# Fitting a nanobody to a bacteriocin immunity protein

How can one binder satisfy a surface that is both oily and charged? On this bacteriocin immunity protein from Companilactobacillus, helices place hydrophobic side chains beside positive arginines, while a neighbouring loop offers backbone groups for hydrogen bonding.

Target sequence: MKYNKETADKILKLTNECLDDPEISSDEKLNSLLGELNQKVKYQKRFKNSTGLRKQVGKYVRKHGFQMPQKLSDLLEALSEANANSGSKRNWLSGFQN

Starting nanobody: QVQLVESGGGLVQAGGSLRLSCAASGNTDGIEGAGWYRQTPGSQRELVATIENVFGKKAGNTNYVDSVKGRFTISGDNAKNTVYLQMSSLKPEDTAVYYCNLFSESGSEYGIKVYWGQGTQVTVSS

Predicted complex (target, then binder):
């Protein structure tokens, strides 16, 4: 499932904000995965390594006193929304429950 | 979703003790750790203590900022879904708003969350 242009542009913006933030980008493994995310979304309009990114973000958060930068949180939220919308079956249920 | 409420703050004389509580409500499945933080006006929030596996059967690793080592103890009570910070030998420099957080990690896609409380004031008079 490929992201539409609006979704891809949002993810790329947030990814680049994280890559440009020395607090985040100084983590070498996280920076490498964010680079992969940038390339996959830019050229393929999708990103499939959600488990790898989630695990590395978890390691980052543990290393930084259980704190998560807002840019990183916003990125994960955008990715979660993008992947849920590609499934499409539950968007109307979410609207009713909120 | 998890909501956190801190309590136990107040005014205490230097050398005194307080116990802060952080009560979690909602779905606490996937909680992997907790922390206590403090903040004075005009400063960034400072880490005070963390505890891994906070609601687990075995106590997890703890970590403390050097200025509180030997004086503060972080712990959890899984029966009450509550994280504690036991503070002793309090100093005026410990005066701050204290915040707790919980770290959640699940196997679901992008299932990482950090939840924050609203804070409780601790004031240590000299």
């Amino acid at each position: 499932m490929k992201y539409n242009k609006e979704t891809a542009d949002k993810i790329l913006k947030l990814t680049n904000e994280c890559l440009d933030d020395p607090e985040i980008s100084s983590d070498e493994k996280l920076n490498s995965l964010l680079g992969e995310l940038n390339q996959k979304v830019k050229y393929q309009k999708r990103f499939k390594n959600s488990t790898g990114l989630r695990k590395q973000v978890g390691k980052y958060v543990r290393k930084h006193g259980f704190q998560m930068p807002q840019k990183l949180s916003d990125l994960l939220e955008a990715l979660s929304e993008a992947n849920a919308n590609s499934g499409s079956k539950r968007n109307w249920l979410s609207g009713f429950q909120n | 979703q998890v909501q956190l409420v801190e309590s136990g703050g107040g005014l205490v004389q230097a050398g005194g003790s307080l116990r802060l509580s952080c009560a979690a409500s909602g779905n606490t499945d996937g909680i992997e750790g907790a922390g206590w933080y403090r903040q004075t006006p005009g400063s960034q929030r400072e880490l005070v203590a963390t505890i891994e596996n906070v609601f687990g059967k075995k106590a997890g690793n703890t970590n403390y900022v050097d200025s509180v080592k030997g004086r503060f103890t972080i712990s959890g009570d899984n029966a009450k879904n509550t994280v504690y910070l036991q503070m002793s030998s309090l100093k005026p420099e410990d005066t701050a708003v204290y915040y707790c957080n919980l770290f959640s990690e699940s196997g679901s896609e992008y299932g990482i969350k950090v939840y924050w409380g609203q804070g409780t004031q601790v004031t240590v008079s000299s």

Every structure and binding outcome here is computed, and none comes from an experiment. Residues are numbered sequentially along each chain, without an antibody numbering scheme.

Initially, the binder's CDR3 loop lies along the target's helices, with E105 forming salt bridges to target R54 and R62. CDR1 also reaches R62, while CDR2 and the framework meet the target loop from G65 to Q67. Each mutant edits the binder and is compared with the parent sequence, the best design so far.

## E to D at position 105, E to P at position 109, Y to F at position 110

What happens when CDR3 shortens one acid, trades another for proline and loses a hydroxyl?

Prediction: The mutant ranks far better and becomes the parent sequence. Y110 lay against target S50, L79 and S80, and F110 extends this to F47, L53, L76 and N83. A ring without a hydroxyl plausibly settles better into this largely hydrophobic patch. D105 keeps only the salt bridge to target R54, and position 109 stays peripheral. The three edits share the credit.

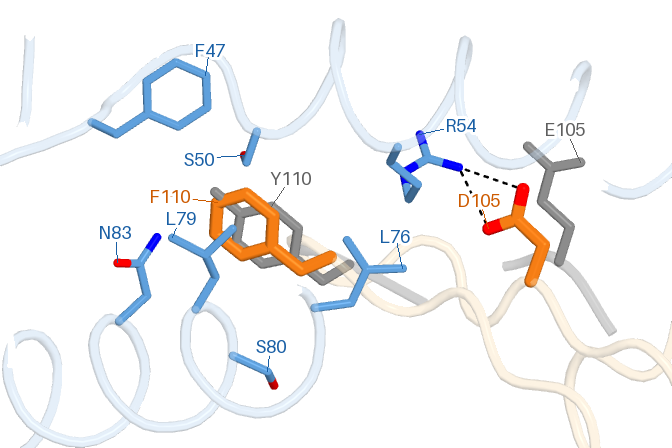
Y to F at position 110 and E to D at position 105, with old side chains gray, new ones orange and target residues, including F47, R54 and L79, blue. The close-ups each come from a single predicted structure, whose polar contacts are dashed; the text goes by what most predictions agree on, which may be fewer bonds.

## G to E at position 107, F to L at position 110, K to M at position 113

How does CDR3 respond to an added acid, a lost ring and a lost positive charge?

Prediction: It underperforms badly in silico, with no reliable binding arrangement. G107 and K113 only grazed target R54 and M68, so losing the broad contact of F110 is a natural suspect, though any of the edits could contribute.

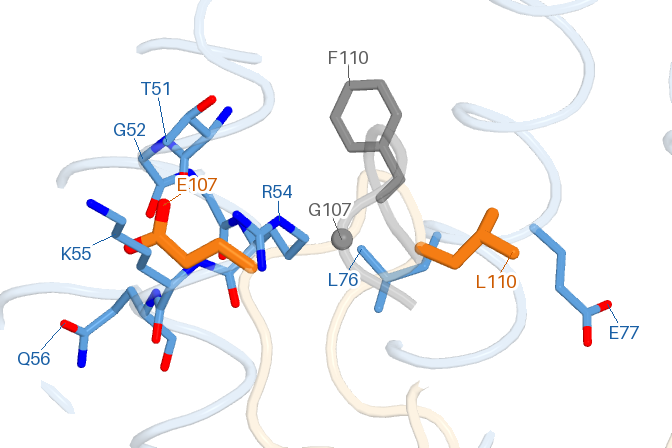
F to L at position 110 and G to E at position 107, overlaid on the parent's pose near target L53, R54 and L76.

## I to L at position 51, F to A at position 103

What follows from swapping isomers in CDR2 and removing a ring from CDR3?

Prediction: Predicted affinity increases, and both edits carry forward. Position 51 brushes target F66 either way. F103 touched target V61, R62 and F66, whereas A103 keeps only F66. Meanwhile, binder T50 gains target G65 and binder V114 gains Q67. Less bulk may let the surfaces settle together, although the edits are not tested separately.

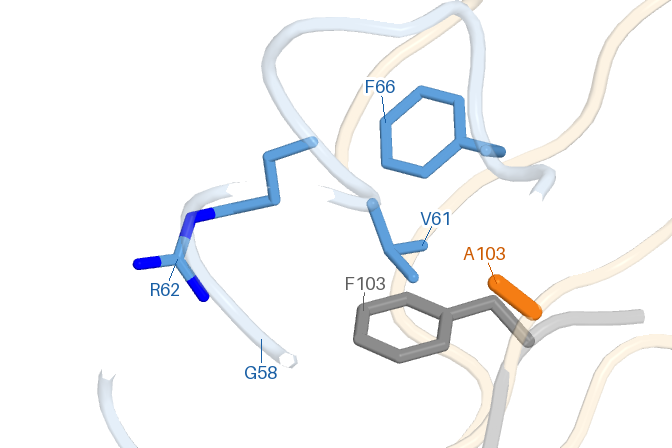
F to A at position 103, beside target V61, R62 and F66.

## I to M at position 112

Does a longer, unbranched side chain suit this CDR3 position?

Prediction: The mutant ranks worse. I112 rests against target R54, V57 and G58. M112 keeps V57 and reaches V61 but gives up the others, and binder F110 loses target F47. Isoleucine's compact, branched shape probably fits this helix face better.

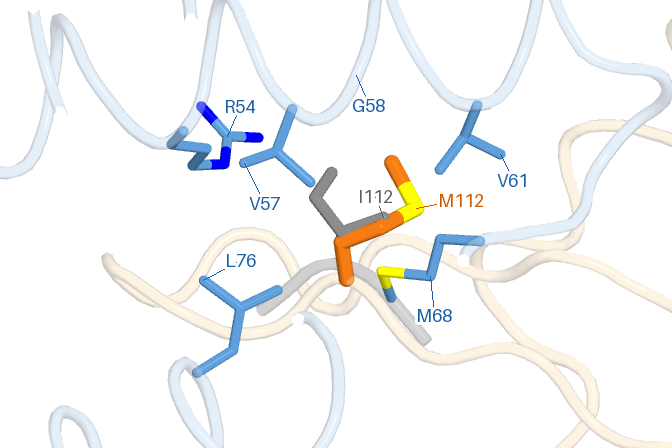
I to M at position 112, among target R54, V57, G58 and V61.

## F to W at position 110

What does a larger aromatic ring do here?

Prediction: Predicted affinity decreases. W110 retains most of phenylalanine's partners but loses target L76, and binder I112 loses target G58. The larger ring may sit less snugly and shift the neighbouring loop.

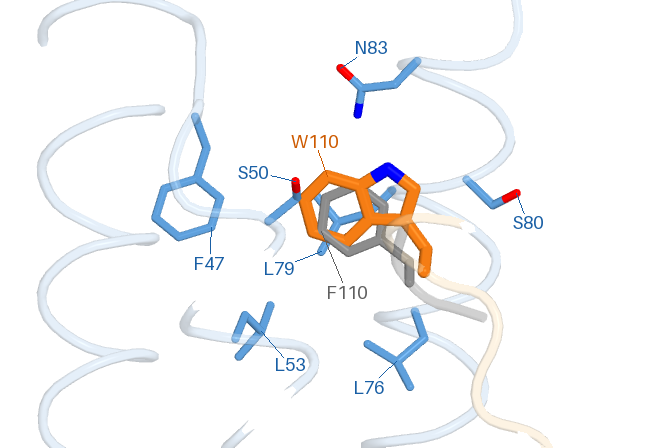
F to W at position 110, with target F47, L53, L76 and L79.

## N to D at position 101, F to S at position 110, G to D at position 111

How does a more polar CDR3 fare?

Prediction: The combination is predicted to be severely damaging, and the model cannot place the binder with confidence. N101 hydrogen-bonded to the backbone of target F66, and aspartate lacks its amide donor. Serine offers little to the patch F110 covered, and D111 adds charge where glycine skimmed target R54. Each is a possible cause.

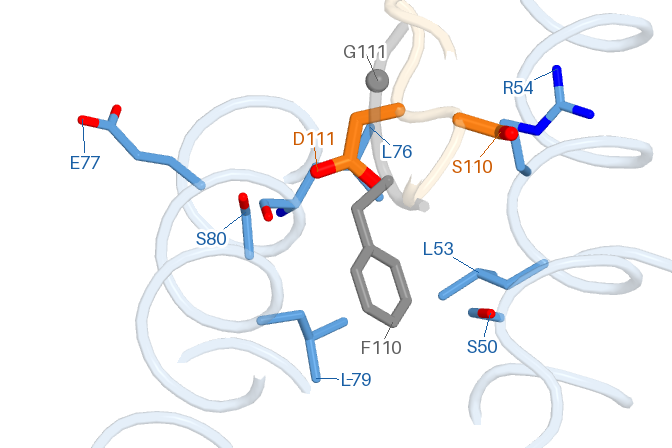
F to S at position 110 and G to D at position 111, overlaid on the parent's pose near target L53, R54 and L79.

## I to V at position 112

How much does one carbon matter?

Prediction: The mutant ranks far worse, and its position on the target becomes uncertain. Valine keeps the branching but may be too short to fill isoleucine's place against target R54, V57 and G58. Together with methionine, this suggests that both length and shape matter, though the contacts do not explain so large a drop.

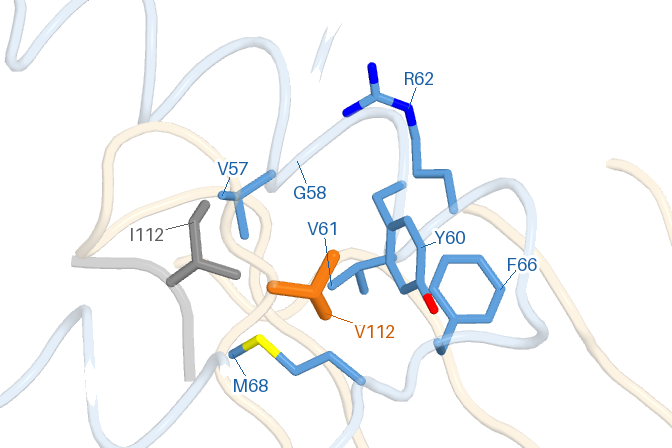
I to V at position 112, overlaid on the parent's pose near target V57, G58 and V61.

## T to R at position 50, G to S at position 107, F to V at position 110

What if CDR2 gains a positive charge while CDR3 trades a glycine and a ring for small side chains?

Prediction: Predicted affinity decreases sharply, and no dependable complex emerges. Arginine may crowd target G65 and F66, where binder T50 sat, and valine probably cannot span the patch beneath F110. S107 could also restrict the loop near target R54.

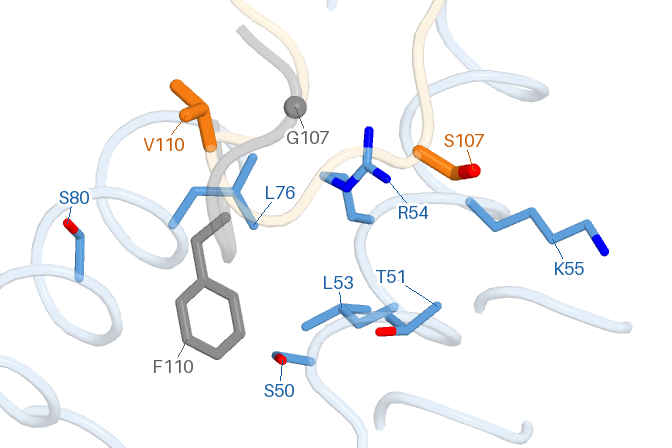
F to V at position 110 and G to S at position 107, overlaid on the parent's pose near target S50, L53 and R54.

## A to M at position 34, D to Q at position 105

What comes of a longer side chain in CDR1 and a neutral amide in CDR3?

Prediction: The mutant underperforms in silico. M34, like alanine, only brushes target F66, while Q105 replaces the salt bridge to target R54 with a glancing contact. Binder F110 and I112 also lose partners. These losses seem to outweigh new contacts around target V61, G65 and F66.

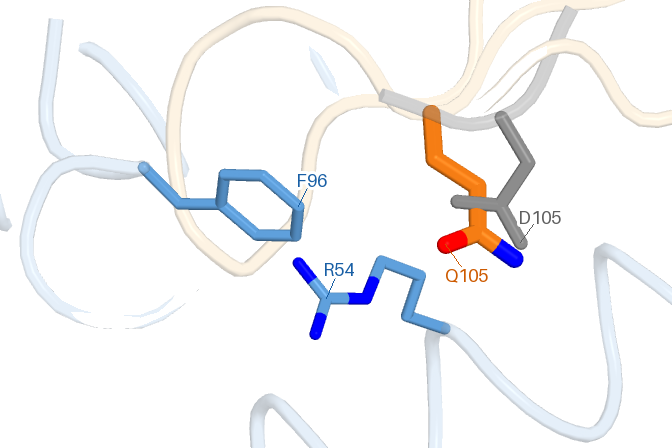
D to Q at position 105, with target R54 and F96.

## G to I at position 111, K to R at position 113, V to A at position 114

How does redistributing bulk along the end of CDR3 affect the design?

Prediction: It ranks far worse, with no trustworthy docking. Alanine shortens the side chain that met target Q67 and M68, and isoleucine may hinder a bend that G111 allowed. R113 conserves the charge at the interface's edge. The individual effects remain unresolved.

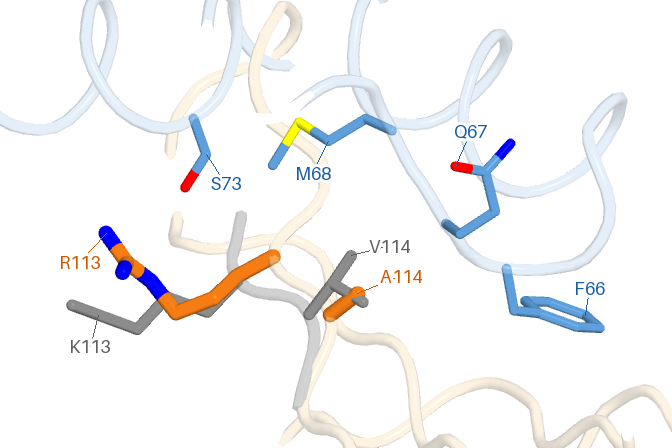
V to A at position 114 and K to R at position 113, overlaid on the parent's pose near target Q67 and M68.

## G to F at position 107, F to G at position 110

Can phenylalanine and glycine trade places in CDR3?

Prediction: The swap is predicted to be highly damaging and leaves the binding geometry undetermined. G110 has no side chain to cover target L53, L76 and L79. A ring at position 107, formerly just within reach of target R54, apparently cannot compensate.

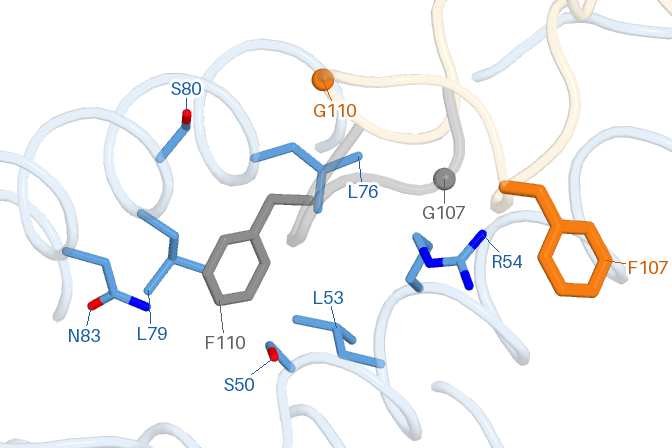
F to G at position 110 and G to F at position 107, overlaid on the parent's pose near target L53, R54 and L79.

## G to R at position 33, A to L at position 103

What happens when small residues in CDR1 and CDR3 both grow?

Prediction: Predicted affinity decreases steeply, and the model finds no convincing fit. G33 and A103 both bordered target F66, so crowding is plausible. R33 may also be repelled by target R62.

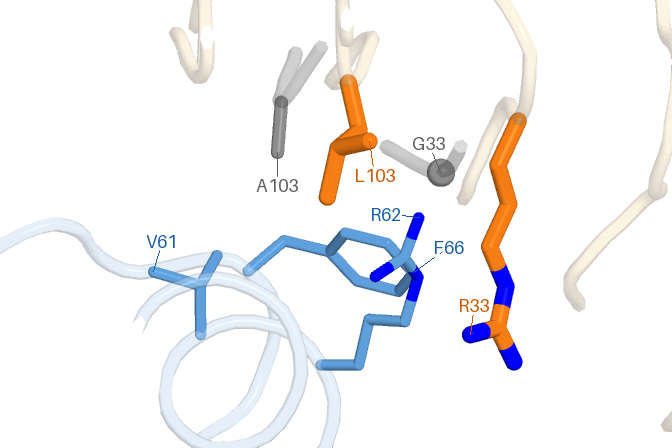
A to L at position 103 and G to R at position 33, with target V61, R62 and F66.

## A to Y at position 103

What does an aromatic ring do here as the only edit?

Prediction: The mutant ranks far worse. Y103 adds target V61 and R62 to alanine's contact with F66. Elsewhere, binder L47 gains target G65, but I112 loses G58 and V114 shifts from Q67 to F66. Bulk here may displace neighbours, consistent with the earlier gain when F103 was removed, so extra contacts need not mean a better fit.

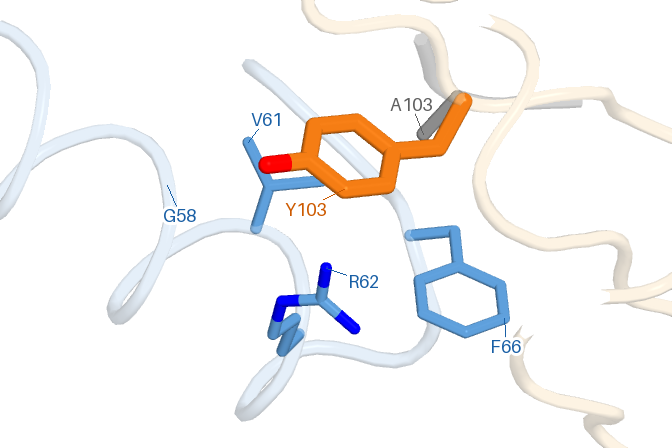
A to Y at position 103, beside target G58, V61, R62 and F66.

## E to L at position 32

What results from replacing a CDR1 acid with a hydrophobic side chain?

Prediction: The edit is predicted to be advantageous and joins the parent sequence. The salt bridge to target R62 disappears, but L32 nestles against R62 and F66, and binder A103 and I112 both gain target V61. Covering arginine's hydrocarbon stem and the nearby ring seems worth more than the charge pair.

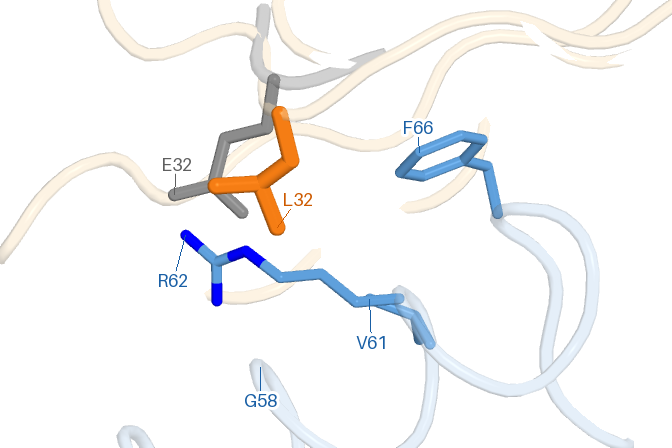
E to L at position 32, with target V61, R62 and F66.

## T to V at position 50, D to N at position 105, F to L at position 110

What do three chemically conservative edits across CDR2 and CDR3 add up to?

Prediction: The mutant underperforms heavily in silico. V50 keeps threonine's contacts with target G65 and F66. N105 hydrogen-bonds to target R54 but loses the salt bridge, and L110 retains only target S50 and L79. Binder A103 and I112 also lose target V61. The lost charge and ring are likelier causes than valine, though neither is isolated.

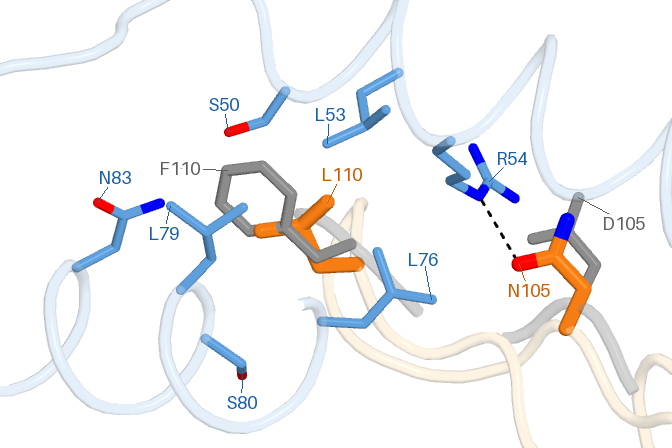
F to L at position 110 and D to N at position 105, with target S50, R54 and L79.

## S to Q at position 108

Does a longer polar side chain matter at this point in CDR3?

Prediction: The edit is predicted to be tolerated, ranking about level with the parent sequence, which is retained. Both residues only skim target R54, suggesting that the side chain mostly faces solvent.

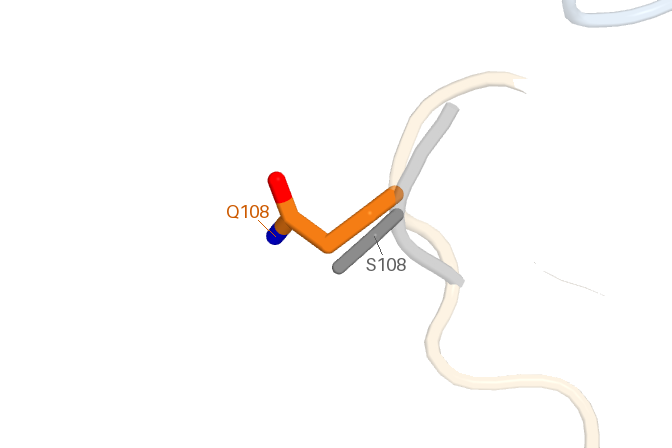
S to Q at position 108, with no target residue close enough to be drawn.

## What this target wants from a binder

The best design carries L32, L51, A103, D105, P109 and F110. It ranks far better than the start, and its interface is confidently modelled.

Final nanobody: QVQLVESGGGLVQAGGSLRLSCAASGNTDGILGAGWYRQTPGSQRELVATLENVFGKKAGNTNYVDSVKGRFTISGDNAKNTVYLQMSSLKPEDTAVYYCNLASDSGSPFGIKVYWGQGTQVTVSS

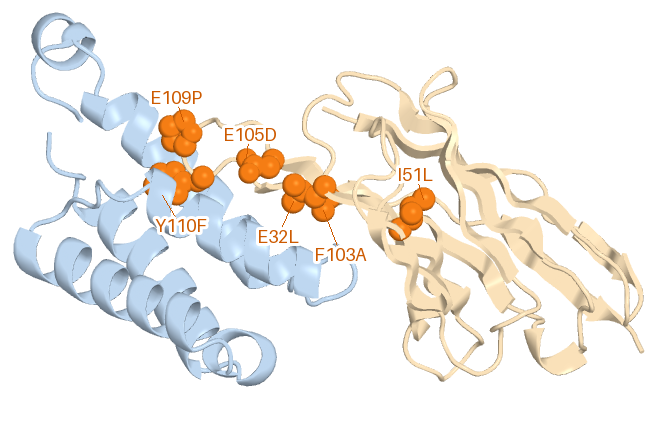
The final complex, with the target pale blue, the binder pale orange and side chains that differ from the start as orange spheres.

The predictions favor hydrophobic side chains of closely matched size. Binder position 110 does best with phenylalanine against target F47, L53, L76 and L79, and position 112 with isoleucine along the helix from R54 to V61. Near target F66, they favor a small alanine at binder position 103 and leucine at position 32.

Target R54 appears to prefer an acidic partner at binder position 105, although the neutral replacements come with other edits. Target R62 is better served in these models by hydrophobic contact. Along the target loop from G65 to M68, binder Y37 and N101 supply hydrogen bonds to the backbone, supported by contacts from T50, V114 and W116.

The predictions argue against tyrosine at binder position 103, methionine or valine at 112, and tryptophan at 110. Every mutant lacking an aromatic ring at 110 also ranks far worse, though each carries additional edits.